The starting design was a 77-residue minibinder that laid its second and fourth helices across a helical face of the target, a hemerythrin-like domain-containing protein from Chloroflexota. All structures and binding outcomes described here were predicted by computation, and none was measured in the laboratory.

Target sequence: MAQHRHEMYRPIHKAIRHMMYTTAHDLSVADFQGKRSADGALASLESTISLLVLRAGHEEEYVQIALEERPPRFIESFEKDHGNDELVYAQLRKLSSEVGNASGERKSELGNEIYDIYNQFAGIYVEHLYRRSMNCSRHCGTTLPTRNLALSTEPCRPA

Starting binder sequence: GELKELIDELKKSGDSAYYDYLLILGYFIAKSSPRDPMDEEDEKALEELLEELLKSDDEDIRKHAKIYQKYRKFRKQ

Here is the predicted structure of the unmutated complex.
């Protein structure tokens, strides 16, 4: 297929959102008193954290190279957002590691804490992910690629 | 199916993109379920790619591949 990187961004964002929503669902319905149920939900969470960590590392590499000619304040803001995400991942990993050795009542408390922290983070992350896909708003007249063929030729003029 | 085609395209463009392989693995594992399974060609392609990543010389790649292998096991229940 002659699809370029440009067209891969839309499927990538859909994939990330899908994984994040799947994890939110799995955590919300899991019975942390049941080992199999808890292990399944935690495996889902580990997979999503793994994806987000890989994405963050990939983004840092490209942004660092592409933005070396940009103002330092932009780079500092970008790096601060990633640092905050890493704090959330560390917290979720710590709570997840405690589930196996916890008492039954504590297992349920951990499940609730993990869900609350994850769900709040996911809402923020999905919002930021959507904003990144809208960064092309500087290009007036840009149309969605999924519209019919008649719209594919509209240029956007920079200021 | 769709997964097999994506893997083939990624291998044509370069094999230094282990991030891309792990991304599509995670997505297809999460997307599929016993109610809406991948076709047989894609299931085989997923197993082969996962096995390849588990044998990577890179410890981080093996670590993430193990996470996805565990996740796939639970998704198939």
């Amino acid at each position: 297929m002659a699809q370029h990187r440009h067209e891969m961004y839309r499927p990538i964002h859909k994939a990330i959102r899908h994984m994040m929503y799947t994890t939110a669902h799995d955590l919300s319905v899991a019975d942390f008193q049941g080992k199999r149920s808890a292990d399944g939900a935690l495996a889902s969470l580990e997979s999503t954290i793994s994806l987000l960590v890989l994405r963050a590392g990939h983004e840092e590499e490209y942004v660092q190279i592409a933005l070396e000619e940009r103002p330092p304040r932009f780079i500092e803001s970008f790096e601060k957002d990633h640092g905050n995400d890493e704090l959330v991942y560390a917290q979720l990993r710590k709570l997840s590691s405690e589930v196996g050795n916890a008492s039954g009542e504590r297992k349920s408390e951990l499940g609730n804490e993990i869900y609350d922290i994850y769900n709040q983070f996911a809402g923020i992350y999905v919002e930021h992910l959507y904003r990144r896909s809208m960064n092309c708003s500087r290009h007036c007249g840009t149309t969605l690629p999924t519209r019919n063929l008649a719209l594919s030729t509209e240029p956007c003029r920079p200021a | 199916g769709e997964l097999k085609e994506l893997i083939d395209e990624l291998k044509k463009s370069g094999d230094s993109a282990y991030y891309d392989y792990l991304l599509i693995l995670g997505y297809f594992i999460a997307k599929s379920s016993p109610r809406d399974p991948m076709d047989e060609e894609d299931e085989k392609a997923l197993e082969e790619l996962l096995e390849e990543l588990l044998k990577s010389d890179d410890e981080d790649i093996r670590k993430h591949a193990k996470i996805y292998q565990k996740y796939r096991k639970f998704r198939k229940q």

From binder helix 2, Y19 rested against target L54, R55 and H58, L22 against target L54, and L23 against target I12 and L51. Further along, Y27 met target A15 and H18, and A30 met target M19. From binder helix 4, H64 hydrogen-bonded to target S50 and touched target L54. Binder I67, Y68, K70, Y71 and F74 covered a stretch of small or polar target residues between D39 and S50. Each candidate carried one swap in the binder and was compared with the running best, initially this design.

Versus the starting design, I67->Y in helix 4 was predicted to bind far worse. The isoleucine had lain against target E46, S47 and S50, whereas the tyrosine candidate could not be placed reliably on the target. A large, rigid ring may not have fitted between the helices.

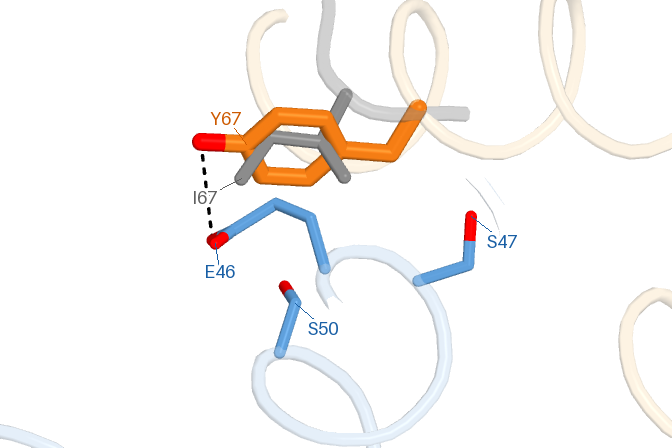
Binder swap I67->Y, with the old side chain in gray, the new one in orange, and target E46, S47 and S50 in blue. Here and below, any dashes link polar atoms that lie close in one sampled model; only those that persist from model to model count as bonds in the text.

For Y71->L, a turn further along helix 4, the computed call was weakened binding. Tyrosine had spanned target S44 and S47, but leucine reached only S44, and binder H64 lost its hydrogen bond to target S50. New contacts elsewhere, including a salt bridge from binder R75 to target D26, apparently did not make up for the missing ring.

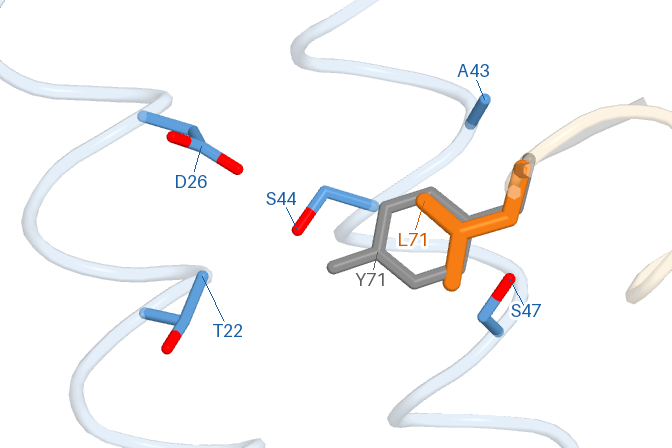
Binder swap Y71->L near target A43, S44 and S47.

The read on R75->Y, late in helix 4, was a large loss in predicted affinity. Arginine had only grazed target T22 and D26, yet with tyrosine no dependable binding arrangement emerged. Such light contact did not explain the loss, although a positive charge near the acidic D26 may have mattered.

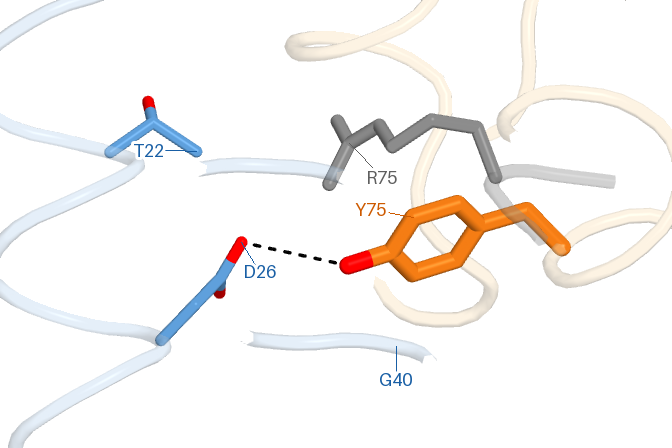
Binder swap R75->Y near target T22, D26 and G40.

Versus the running best, A30->R in helix 2 was expected to bind far worse. The alanine methyl group had sat against target M19, and the arginine candidate had no trustworthy placement. A long, charged side chain was probably hard to accommodate at this close, nonpolar contact.

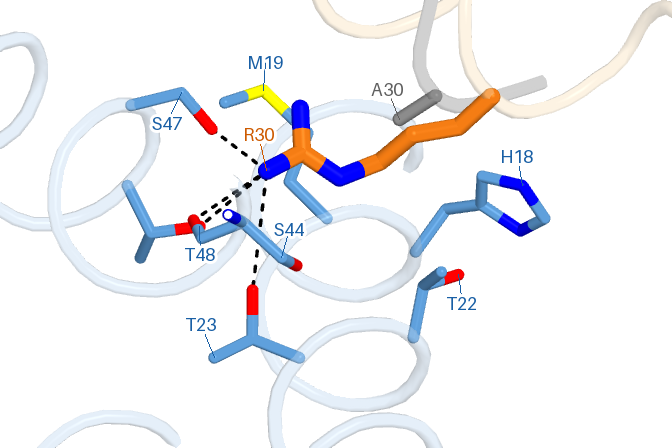
Binder swap A30->R near target H18, M19 and T22.

For I67->Q in helix 4, the computed call was improved binding. Glutamine kept the isoleucine's contacts with target E46 and S47, and added hydrogen bonds to S47 and the backbone of target A43. The binder shifted, so that its Y19 touched target L51 and hydrogen-bonded to target R55, and its A30 reached target T22, while its H64 lost the hydrogen bond to target S50. A flexible amide seemed to suit this polar patch better than either a branched hydrocarbon or a bulky ring. This candidate became the running best.

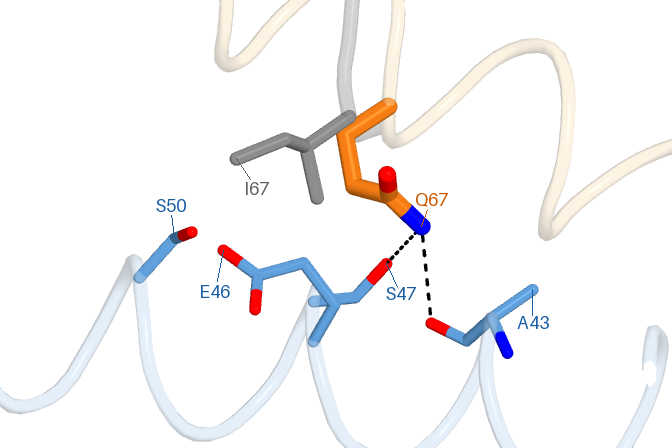
Binder swap I67->Q near target A43, E46, S47 and S50.

The read on F74->W in helix 4 was a loss in predicted affinity. Phenylalanine at this stage lay against target D26 and G40, and tryptophan met the same residues. The contacts therefore gave no clear cause, though the larger ring may have fitted less comfortably over the glycine.

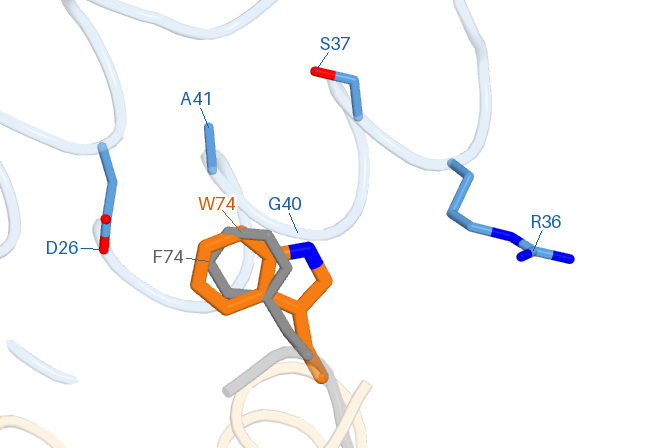
Binder swap F74->W near target D26, R36 and G40.

Versus the running best, D15->Q in a binder loop was predicted to bind about equally well. Neither side chain made lasting contact with the target, which suggested that the negative charge here mattered little to the interface. The swap was not kept.

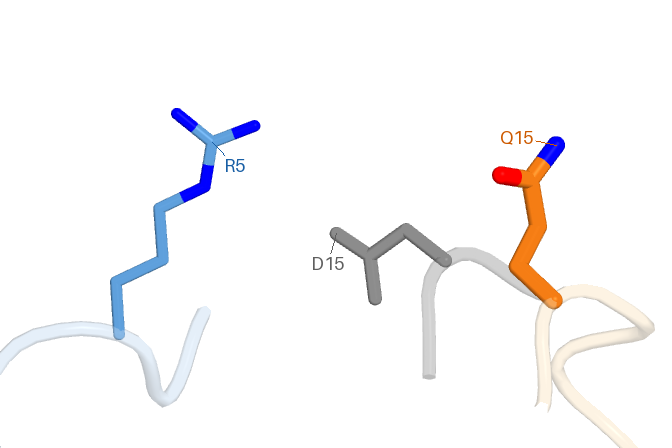
Binder swap D15->Q, shown with target R5.

For Y68->L in helix 4, the computed call was greatly weakened binding. Tyrosine had leaned on target S47, and with leucine the binder's position became uncertain. That modest contact hardly accounted for the effect, and the ring may also have helped to hold the binder's own helices in place.

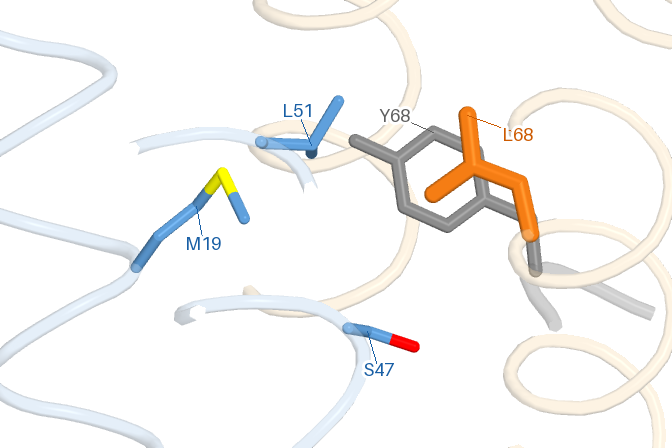
Binder swap Y68->L near target M19, S47 and L51.

The read on Y68->I was a large loss in predicted affinity. With the tyrosine removed from beside target S47, there was again no reliable model of the complex. The two aliphatic replacements together implied that hydrophobicity alone was insufficient here, but they did not separate the role of the ring from that of its hydroxyl.

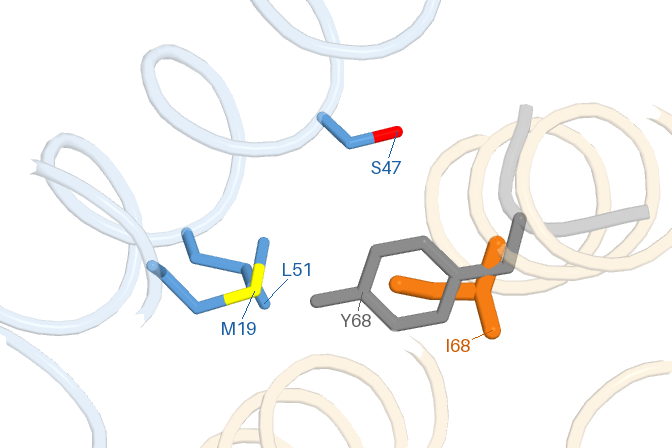
Binder swap Y68->I near target M19, S47 and L51.

Versus the running best, H64->M in helix 4 was predicted to bind far better. Histidine, by now without its hydrogen bond, had touched only target S50. Methionine kept that contact and extended to target L51 and L54. Its flexible, nonpolar chain probably settled against these leucines more readily than the polar imidazole could. The swap was carried forward alongside Q67.

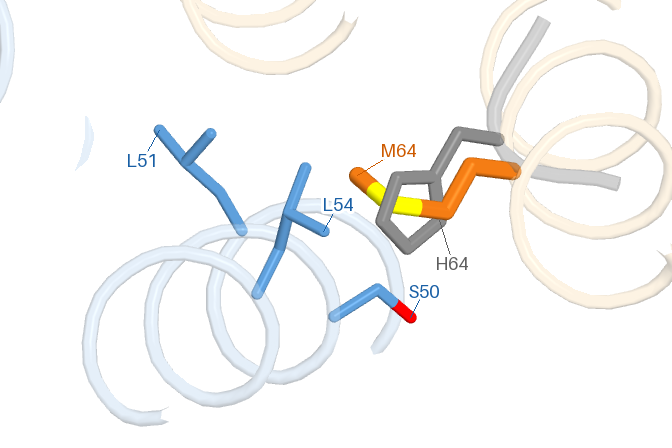
Binder swap H64->M near target S50, L51 and L54.

For S13->Y in helix 1, the computed call was weakened binding. Serine had made no persistent target contact, while tyrosine lay against target H4 and hydrogen-bonded to it. The binder shifted, however, separating its Y19 from target L51 and its F74 from target D26. The new peripheral contact appeared to come at the expense of the main interface.

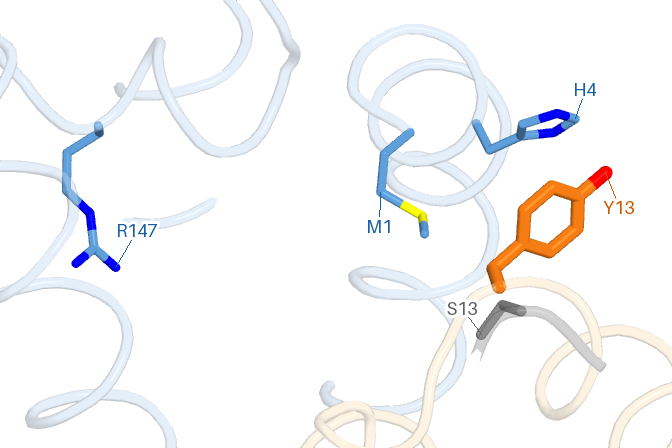
Binder swap S13->Y, shown with target M1, H4 and R147.

The read on R75->G was a large loss in predicted affinity. In the running best, this arginine now formed a salt bridge with target D26, whereas glycine merely brushed target G40. The binder moved, its F74 left target D26 and G40, and its Y19 lost the hydrogen bond to target R55. Both the missing charge and the tendency of glycine to loosen a helix could have contributed.

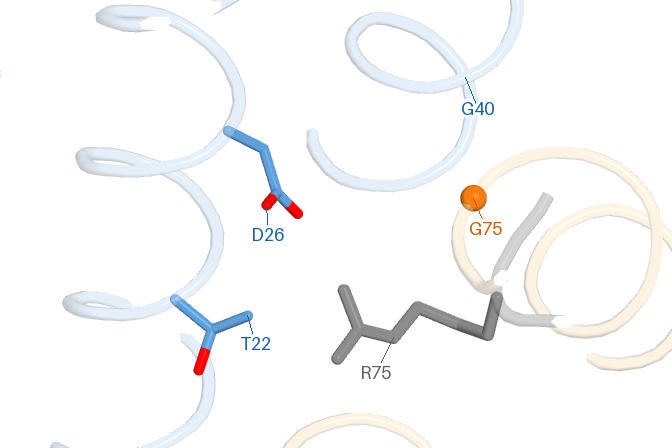
Binder swap R75->G near target T22, D26 and G40.

Versus the running best, Y71->L, now made alongside M64 and Q67, was expected to bind worse. Leucine again held target S44 but not S47. The binder shifted and gained some contacts through M64 and F74, but its L22 left target L54 and its A30 left target M19. The same outcome in two backgrounds suggested that leucine covered this surface less well than the ring.

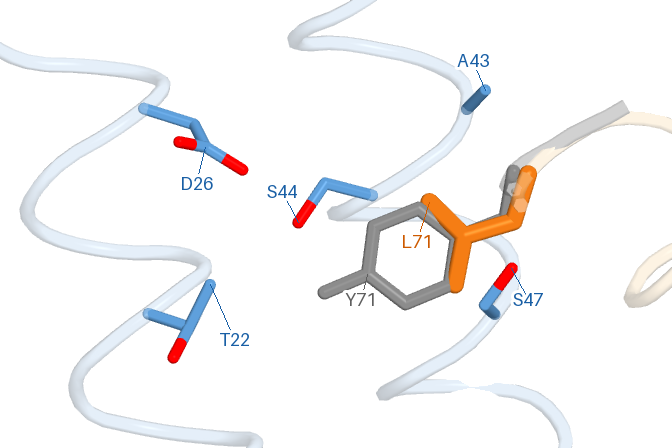
Binder swap Y71->L near target T22, D26, S44 and S47.

For L23->V in helix 2, the computed call was improved binding. Leucine had touched target I12, A15 and L51, and valine retained I12 and L51. Binder F74 exchanged its contact with target D26 for target D39 and A43, while binder Y19 lost target L51. The contacts did not clearly explain the gain, but a shorter hydrophobic side chain may have let the helices seat more comfortably. V23 joined M64 and Q67 in the running best.

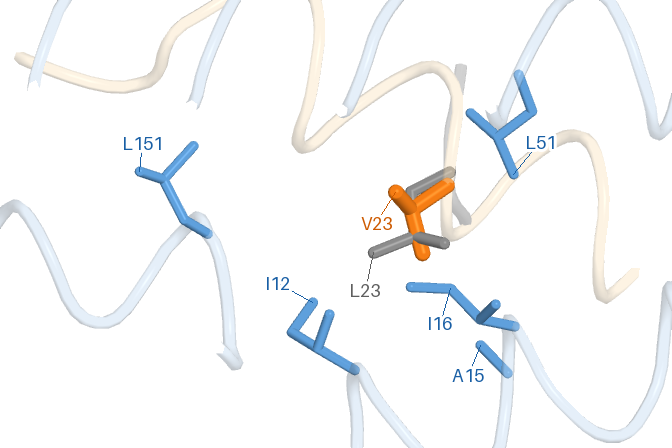
Binder swap L23->V near target I12, A15, I16 and L51.

The read on Y71->F was no real difference in predicted affinity. Phenylalanine covered target S44 and S47 just as tyrosine had, suggesting that the ring did the work and the hydroxyl was dispensable. Tyrosine was retained.

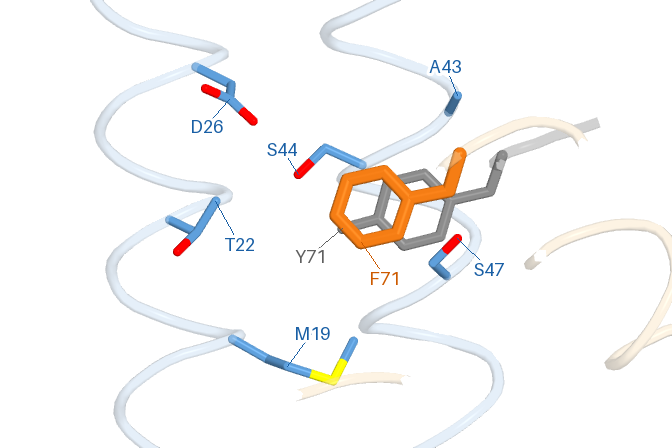
Binder swap Y71->F near target M19, S44 and S47.

Versus the running best, Y19->L in helix 2 was predicted to bind about equally well. Leucine still met target L54, R55 and H58, although it could not supply the hydrogen bond to R55. Binder V23 gained target I16 and binder M64 gained target S47, while binder L22 and I61 lost target L54. These changes may have balanced out, with nonpolar bulk sufficient at this position. The swap was not carried forward.

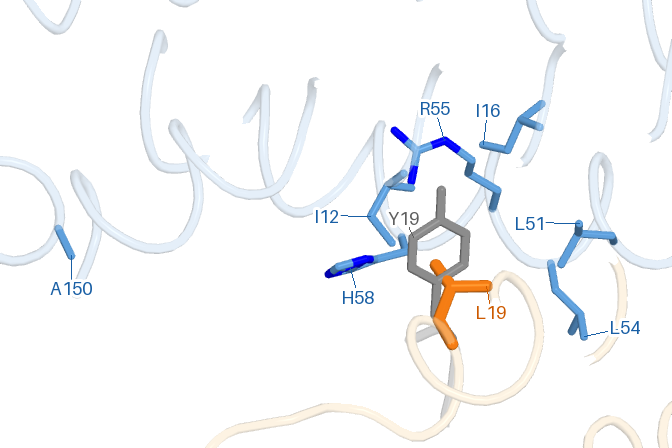
Binder swap Y19->L near target L54, R55 and H58.

For Y71->I, the computed call was greatly weakened binding. Isoleucine touched target A43 and S44 but gave up the tyrosine's contact with target S47. As the binder shifted, its L22 and I61 parted from target L54 and its K31 from target H18. Like leucine, isoleucine lacked a flat ring to span the serines, and branching next to the backbone may have worsened the fit further.

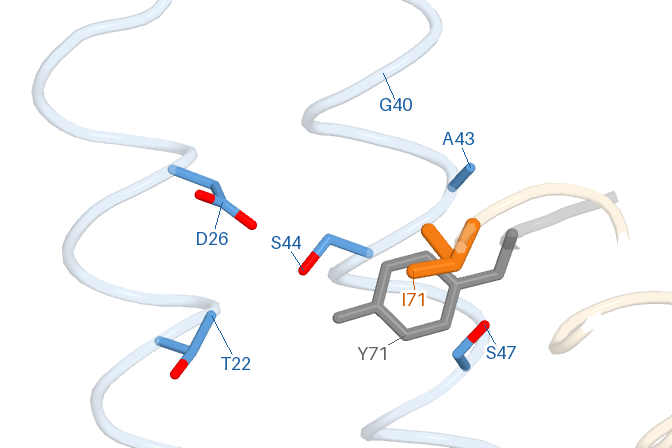
Binder swap Y71->I near target A43, S44 and S47.

The read on R75->K was no real difference in predicted affinity. Lysine lost the arginine's salt bridge with target D26 and only skimmed target T22, so the bridge itself appeared unnecessary. Taken with the tyrosine and glycine candidates, this pointed to a preference for a long, flexible, positively charged side chain. Arginine stayed in the running best.

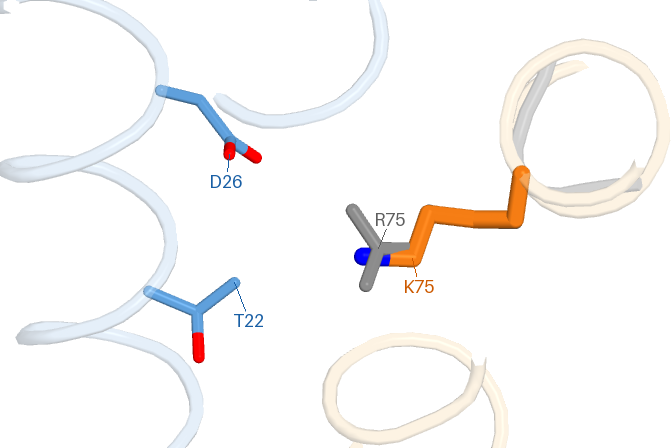
Binder swap R75->K near target T22 and D26.

Versus the running best, G26->K in helix 2 was predicted to bind far worse. Glycine had scarcely reached target M19, whereas lysine pressed against target M19 and S47 and hydrogen-bonded to target S47 and T48. The binder was displaced, picking up contacts with target M8, I12 and H58, but its L22, A30 and K31 lost target L54, M19 and H18, respectively. The absence of a side chain had probably allowed a close approach that the new bonds could not replace.

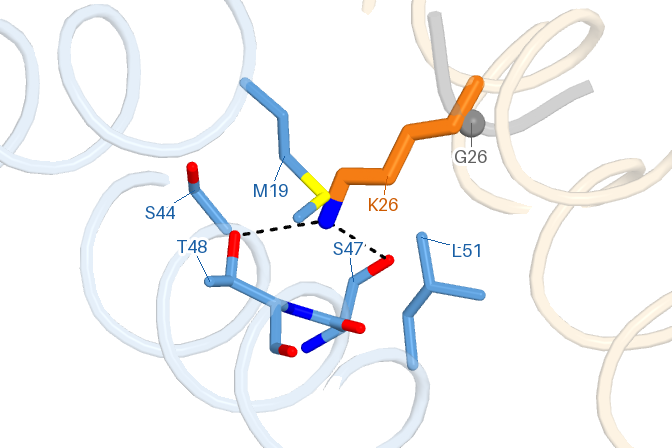
Binder swap G26->K near target M19, S47 and T48.

The best design overall carried L23->V/H64->M/I67->Q. It was predicted to bind far better than the starting design, and its interface was modelled with confidence.

Final binder sequence: GELKELIDELKKSGDSAYYDYLVILGYFIAKSSPRDPMDEEDEKALEELLEELLKSDDEDIRKMAKQYQKYRKFRKQ

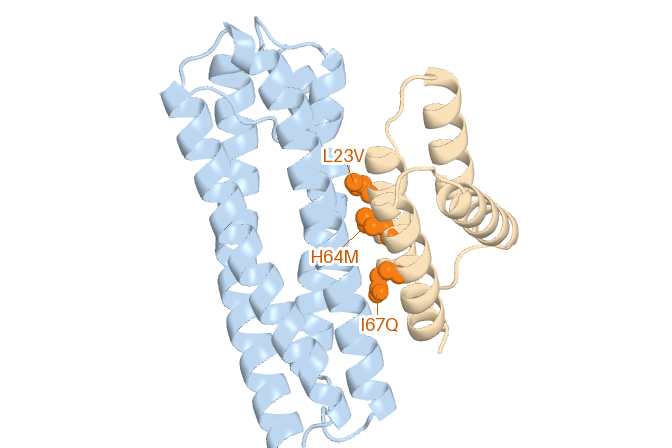
The whole final complex, with the target in pale blue, the binder in pale orange, and the side chains that differ from the start as orange spheres.

Taken together, the predictions favored a binder that matched two kinds of surface. Around target I12, L51 and L54, they favored nonpolar side chains of suitable size: methionine at binder position 64, the compact valine at 23, and either tyrosine or leucine at 19. Along the small and polar residues from target D39 to S47, they favored a hydrogen-bonding glutamine at binder position 67, followed by aromatic rings, with tyrosine at 68, tyrosine or phenylalanine at 71, and phenylalanine rather than tryptophan at 74. Near target D26, arginine and lysine served about equally at binder position 75.

The predictions disfavored aliphatic replacements at binder positions 68 and 71, tyrosine at 67, and tyrosine or glycine at 75. They also disfavored long, charged side chains at binder positions 26 and 30, where glycine and alanine faced target M19. Extra contacts, as made from binder positions 13 and 26, brought no predicted benefit when the binder shifted and gave up parts of its existing interface.